Engineer: What surface of the target does this binder cover?

Analyst: An acidic patch on barstar from Crossiella, an inhibitor of the ribonuclease barnase. Helices and an adjoining loop present aspartates interspersed with tyrosines and aliphatic side chains.

Engineer: The target sequence is: MTPVEHVVDGSTLRTGRAALAAFAEALSFPDYFGGNLDALYDCLTDLSWLPAVEHHVHWTHAEVLRRNDPDAFAGISEVLADAVAANPLLTVRVTA

The starting minibinder, 81 residues long, is: NEEEKKKLAKELAKILNKEELEEVRKAIQRLQNIYYKLHRLRKKAKEAGASEEVIEALDDAIQEVKVEKEFLVAVLREAEQ

Modelled complex:
Amino acid sequence: MTPVEHVVDGSTLRTGRAALAAFAEALSFPDYFGGNLDALYDCLTDLSWLPAVEHHVHWTHAEVLRRNDPDAFAGISEVLADAVAANPLLTVRVTA
Amino acid sequence: NEEEKKKLAKELAKILNKEELEEVRKAIQRLQNIYYKLHRLRKKAKEAGASEEVIEALDDAIQEVKVEKEFLVAVLREAEQ
Repeated sequence: MTPVEHVVDGSTLRTGRAALAAFAEALSFPDYFGGNLDALYDCLTDLSWLPAVEHHVHWTHAEVLRRNDPDAFAGISEVLADAVAANPLLTVRVTA
Repeated sequence: NEEEKKKLAKELAKILNKEELEEVRKAIQRLQNIYYKLHRLRKKAKEAGASEEVIEALDDAIQEVKVEKEFLVAVLREAEQ
């Protein structure tokens, strides 16, 4: 089965709230998504609303968040690492 | 079982009003919060050298939260049909 590619364009994501919304949009999170790190982890380790194939997420321009909201960047990065470790169908690439 | 859960979710969804469905959404969000908190606790416990019995108990708790969340999500999905 062909993996699905998802892009989170970070070029305008200057806050944790904006970044979380961008992940929700890119991966079509369900409407119960609470817009926080706990909800991000839960949705990334679920993905049941998407096809049962590999999902590759590419977060581009991630330095924008790192510079403008470093605590959010650290929190999101930790959740991404935890979710990838827990979900074998998920991979994440982060680029500046 | 999965068939029984789906049947019960369908029955419950038919009798819930909008305010009650909003409470279901809030409950799902609380379970999301607990789920990741348990994950972080499991990670800390493992790094601290906790026994296999402690890790297994945390895994059981995480699984219970996941099952409860899945049922409530099923209720929302049935209500939106």

How are the swaps compared?

Analyst: Each round is compared with the parent sequence it is made from, the best design so far. All structures, and all verdicts on binding, are computed rather than measured.

Engineer: What does I28R/E80F do?

Analyst: The modelled interface deteriorates sharply. In the parent, Ile28 on helix 2 rests against target Tyr32, and Glu80 on helix 3 lies near the similarly charged target Asp31. Removing that repulsion sounds helpful, but the variant cannot be placed reliably, so neither swap can be singled out.

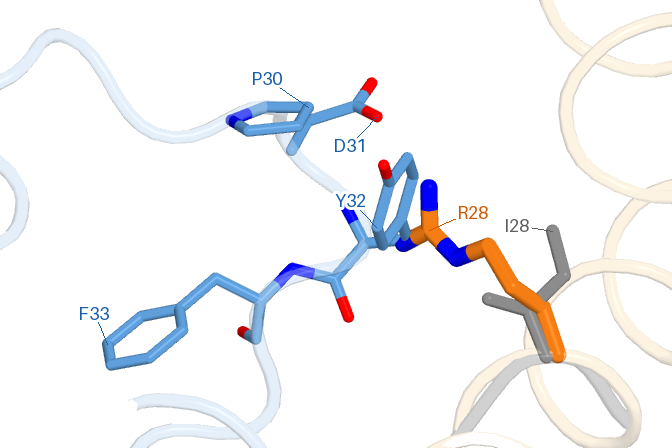
I28R overlaid on the parent pose near target Asp31 and Tyr32, with the old side chain gray, the new one orange and target residues blue. These views use one predicted model apiece and draw its polar contacts as dashes; some don't hold up in repeat predictions, and the text doesn't count them.

Engineer: And R25E/Y36E?

Analyst: There is a large deterioration, with no dependable binding pose. On the parent's helix 2, Arg25 only grazes target Asp31, but Tyr36 lies against target Asp38, Tyr41 and Val79 and hydrogen-bonds to Asp82. Such acidic surroundings probably repel glutamates.

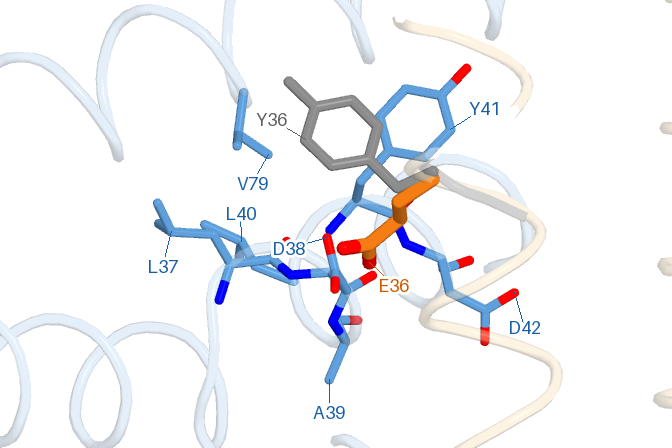
Y36E overlaid on the parent pose, beside target Asp38, Tyr41 and Val79.

Engineer: What about I28V/Q32Y/Y36F/E80Q?

Analyst: The interface deteriorates badly, and its geometry becomes uncertain. Binder Gln32 normally fits against target Tyr32 and Ala39 and hydrogen-bonds to Asp42. Tyrosine may be too bulky there, while phenylalanine at 36 lacks the hydroxyl that reached target Asp82. The other swaps could also contribute.

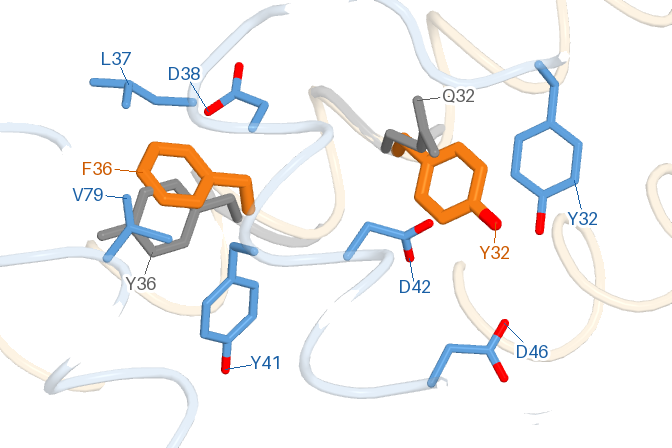
Q32Y/Y36F overlaid on the parent pose, near target Tyr32, Tyr41 and Asp42.

Engineer: How does Y36V/E80Q fare?

Analyst: It brings a steep deterioration, leaving no trustworthy pose. Gln80 removes a negative charge near target Asp31, so I suspect Val36, which can replace neither the ring's broad surface nor its hydrogen bond.

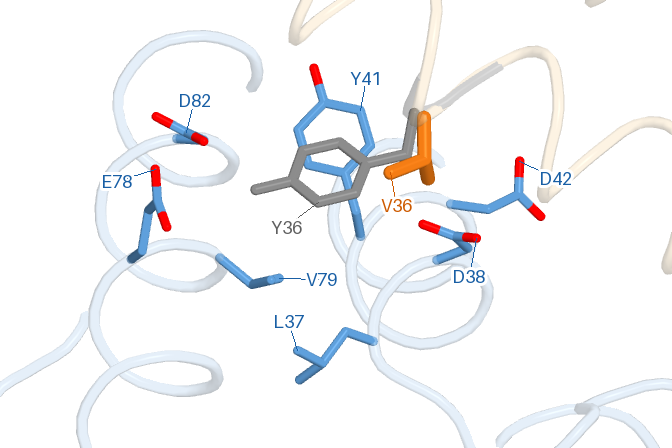
Y36V overlaid on the parent pose, beside target Tyr41, Val79 and Asp82.

Engineer: What happens with Q29E/Y35D/K43R/R77N?

Analyst: The modelled interface deteriorates greatly. In the parent, Gln29 hydrogen-bonds to the backbone of target Tyr32, Tyr35 covers target Tyr41 and Asp42, Lys43 pairs with target Asp82, and Arg77 is peripheral. The new acids may be repelled, but no reliable pose confirms that.

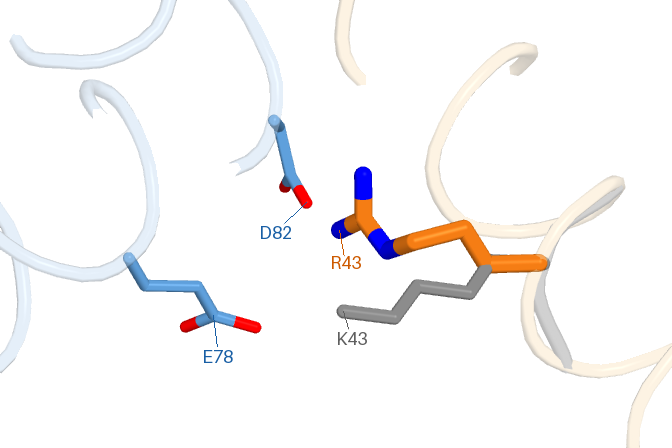
K43R overlaid on the parent pose, near target Glu78 and Asp82.

Engineer: And Y35N/E80K?

Analyst: The modelled interface improves, and this becomes the parent sequence. Asn35 trades the ring's packing for a hydrogen bond to target Asp42, while Lys80 turns repulsion from target Asp31 into a salt bridge. Binder Leu76 loses touch with target Tyr32. Both swaps suit an acidic surface, and their contributions cannot be separated.

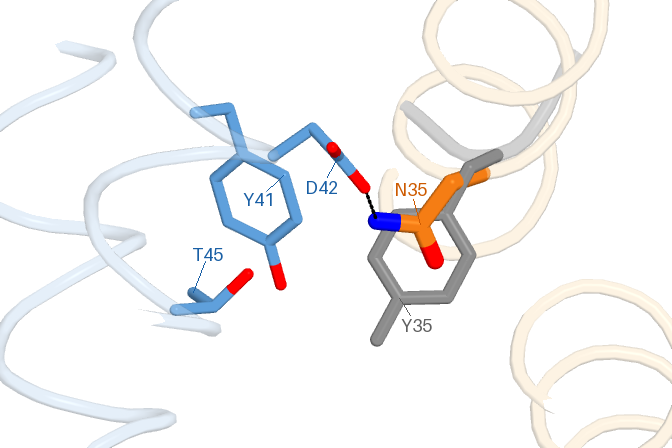
Y35N beside target Tyr41, Asp42 and Thr45.

Engineer: What does Q32R/K80R do to that parent?

Analyst: Its interface deteriorates severely, and the binder has no settled placement. Arg80 could in principle still pair with target Asp31. Arg32 seems likelier to be the trouble, since it may not fit where glutamine nestles against target Tyr32, Ala39 and Asp42.

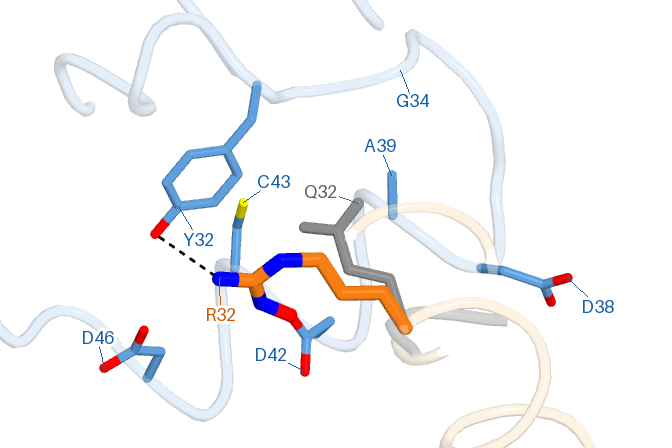
Q32R among target Tyr32, Ala39 and Asp42.

Engineer: How about I34A/R77E?

Analyst: This round improves the modelled interface, and both swaps carry forward. Neither position 34 on helix 2 nor 77 on helix 3 touches the target consistently, before or after, so the contacts do not explain the gain.

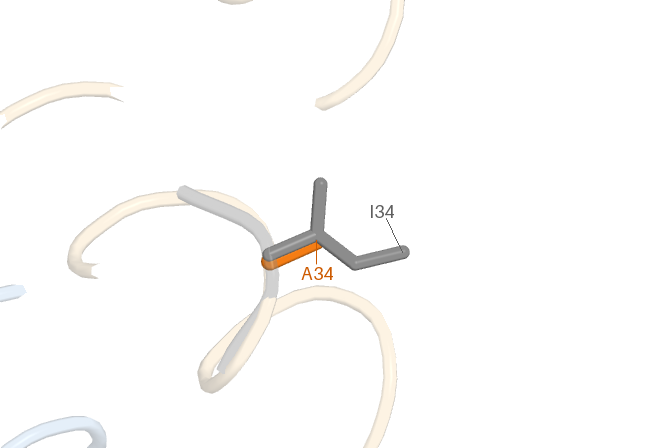
I34A, with no target residue near enough to draw.

Engineer: And Y36I/V73I?

Analyst: A large deterioration follows, without a credible pose. Ile36 cannot hydrogen-bond to target Asp82 as tyrosine does, and Ile73 adds bulk where helix 3 already meets target Tyr32. Either might be responsible.

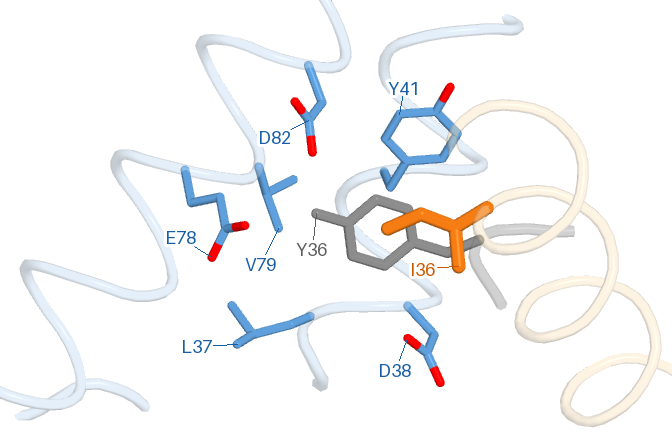
Y36I near target Asp38, Tyr41 and Asp82.

Engineer: What comes of Y36M/K37L?

Analyst: The predicted interface deteriorates markedly. Met36 still touches target Asp38 and Tyr41 but gives up Val79 and Asp82. Next door, Leu37 forfeits lysine's salt bridge to target Asp38 and gains nothing steady. Hydrophobicity alone appears a poor substitute for these polar links.

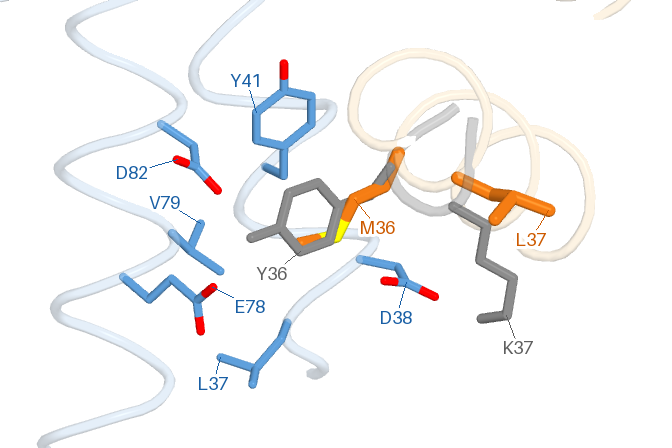
Y36M/K37L beside target Asp38, Tyr41 and Asp82.

Engineer: What about Q32E/N33T/R40K/K80E?

Analyst: The interface deteriorates heavily, and the binder shifts to a different pose. Residue 32 leaves target Gly34 and Asp42 for Asn36 and the Leu37 backbone, residue 33 comes off target Asp38, and Glu80 loses the bridge to target Asp31. Lys40 pairs with target Glu78 and Asp82, where arginine only brushed Glu78. The added acids plausibly disfavor the original placement.

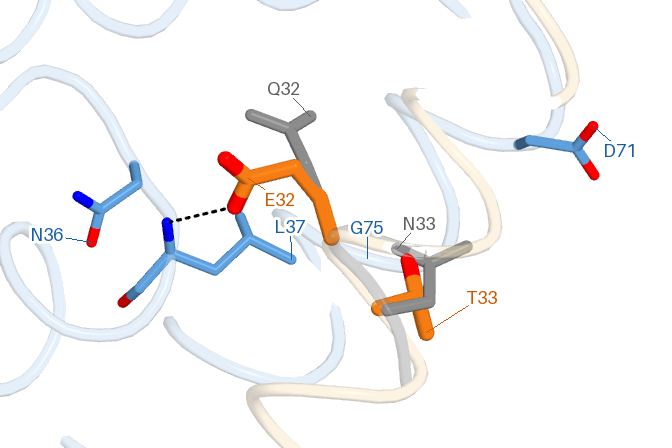
Q32E/N33T with the old binder overlaid on the new pose, near target Asn36, Leu37, Asp71 and Gly75.

Engineer: And I28R/Q32L/Y36L/R40Y?

Analyst: Here too the deterioration is large, and no pose is convincing. The leucines cannot make the parent's hydrogen bonds to target Gly34, Asp42 and Asp82, and Arg28 puts a charge where isoleucine met target Tyr32. Those changes probably matter more than losing binder Arg40's marginal contact.

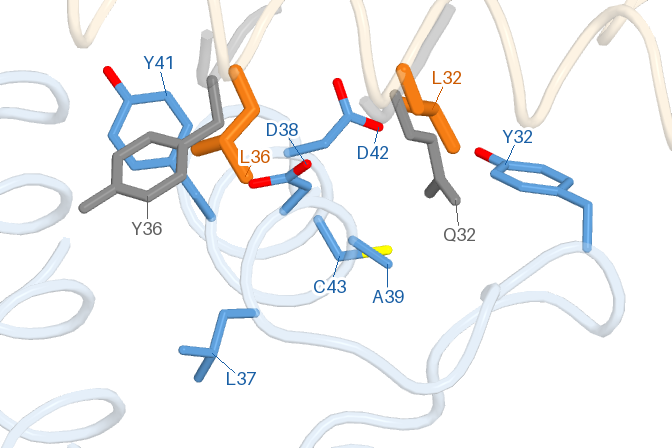
Q32L/Y36L overlaid on the parent pose, near target Tyr32, Tyr41 and Asp42.

Engineer: How does K18E/R25K/Y36W/E70K turn out?

Analyst: It improves the modelled interface and becomes the parent sequence. Trp36 keeps the hydrogen bond to target Asp82 and the contacts with Asp38, Tyr41 and Val79, while its larger ring also reaches Leu37 and Glu78. Lys25 stays against target Tyr32 and adds a hydrogen bond to the Asp31 backbone. Binder positions 18 and 70 make no lasting contact.

Elsewhere, binder Asn35 meets target Tyr41 and binder Arg40 pairs with target Asp38, though binder Gln29 leaves target Gly34. Tryptophan is an appealing explanation, but this round does not isolate it.

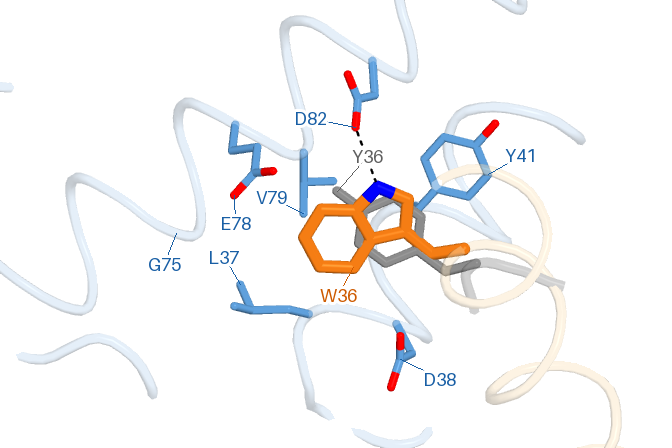
Y36W among target Leu37, Tyr41, Glu78, Val79 and Asp82.

Engineer: What does Q29D/N35Q give?

Analyst: A sharp deterioration. Gln35 retains asparagine's contacts with target Tyr41 and Asp42, but Asp29 loses the hydrogen bond to the target Tyr32 backbone, presumably because it is shorter and cannot donate one. Binder Lys25 also slips off that tyrosine. New hydrogen bonds from binder Lys66 and Lys69 do not compensate.

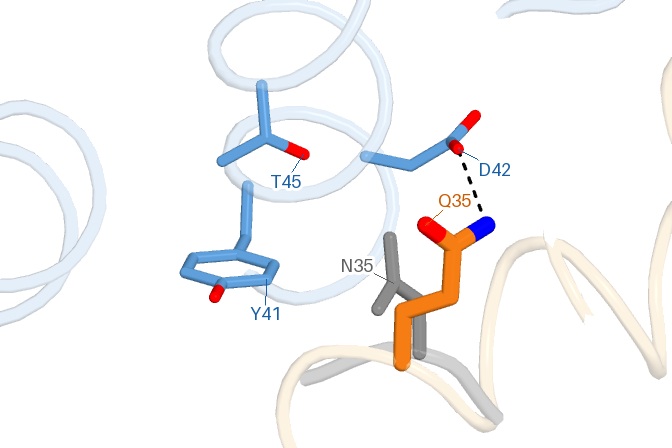
N35Q beside target Tyr41, Asp42 and Thr45.

Engineer: And K37R/R40M?

Analyst: The modelled interface deteriorates, though less drastically. Arg37 preserves the salt bridge to target Asp38, and binder Gln29 regains target Gly34, but Met40 abandons its position's bridge to Asp38. That lost charge pairing is the likely cost.

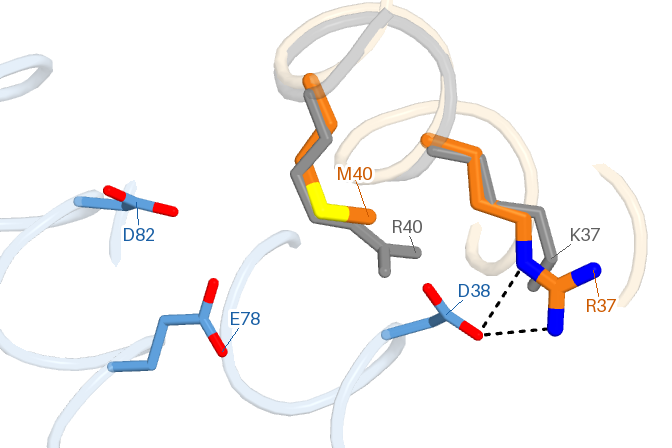
K37R/R40M near target Asp38, Glu78 and Asp82.

Engineer: What about I28V/W36F/K37N/K43H?

Analyst: With these, the interface deteriorates greatly. Val28 still meets target Tyr32, but Phe36 loses target Leu37, Glu78 and the hydrogen bond to Asp82. Asn37 and His43 drop the salt bridges to target Asp38 and Asp82. Other contacts shift both ways, but the lost links to these aspartates probably dominate.

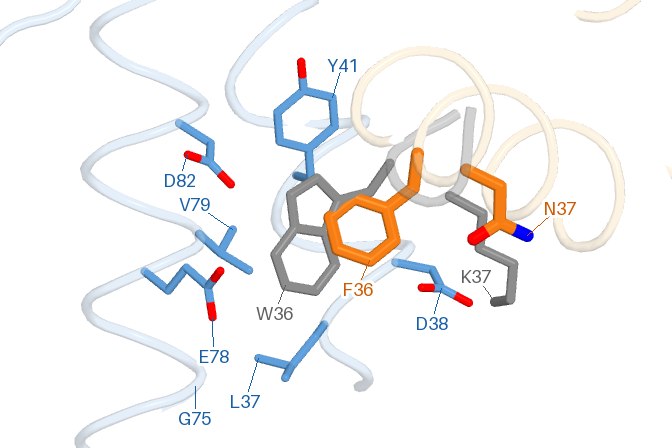
W36F/K37N beside target Asp38, Tyr41 and Asp82.

Engineer: How does W36V/K43R do?

Analyst: The deterioration is again large. Arg43 keeps the bridge to target Asp82, whereas Val36 reaches only target Asp38 and Tyr41. Binder Gln29 and Gln32 also lose their hydrogen bonds to the target's loop backbone, suggesting that the large ring helps seat the whole helix.

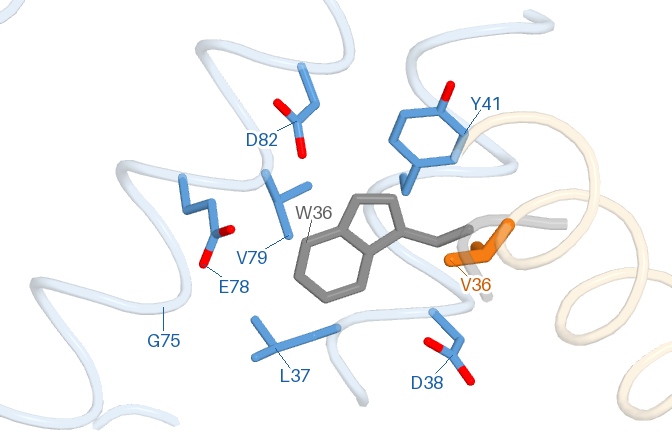
W36V among target Asp38, Tyr41, Val79 and Asp82.

Engineer: And N35Y/K69N?

Analyst: The modelled interface deteriorates severely, leaving the pose unresolved. Tyr35 replaces the asparagine that hydrogen-bonds to target Asp42, and Asn69 removes helix 3's charge pairing with target Asp42 and Asp46. The starting binder accommodates Tyr35, so I suspect the loss of Lys69, though that is unproven.

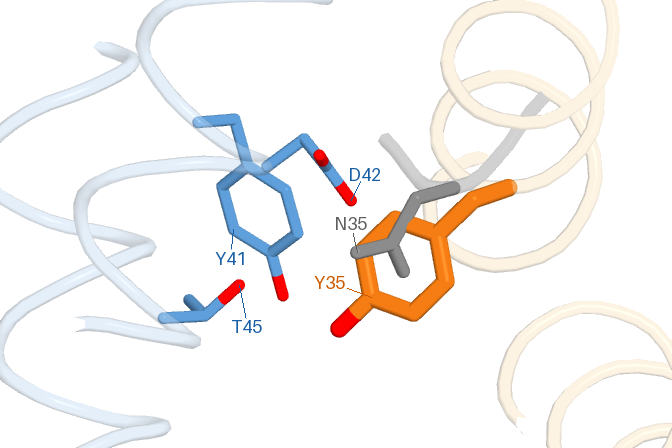
N35Y overlaid on the parent pose, beside target Tyr41, Asp42 and Thr45.

Engineer: Which design comes out best overall?

Analyst: The one carrying K18E/R25K/I34A/Y35N/Y36W/E70K/R77E/E80K. Its interface is confidently predicted and far better than the starting model's.

Its sequence is: NEEEKKKLAKELAKILNEEELEEVKKAIQRLQNANWKLHRLRKKAKEAGASEEVIEALDDAIQEVKVEKKFLVAVLEEAKQ

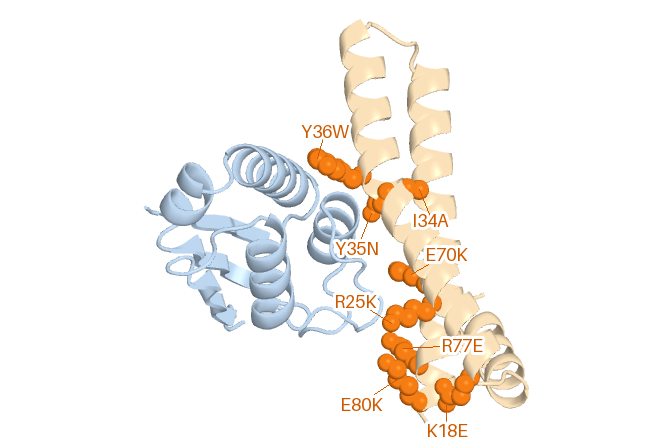
The whole final complex, with the target pale blue, the binder pale orange and side chains that differ from the start as orange spheres.

Engineer: So what does this target want from a binder?

Analyst: The predictions favor a large aromatic hydrogen-bond donor at binder position 36, tryptophan in the best design, lying against target Tyr41 and Val79 and reaching Asp82. They favor neutral amides nearby: Gln29 and Gln32 for the target's loop backbone, and Gln32 and Asn35 for target Asp42. Binder Lys25, Ile28 and Val73 cover target Tyr32.

Around this core, they favor positive charges that each have a partner: Lys37 and Arg40 for target Asp38, Lys43 for target Asp82, Lys69 for target Asp42 and Asp46, and Lys80 for target Asp31. Because the swaps come in groups, preferences at single positions remain inferences. Still, the models argue against acids facing this patch, replacing Gln32, stripping salt bridges, or giving position 36 a side chain that lacks either the ring or the donor.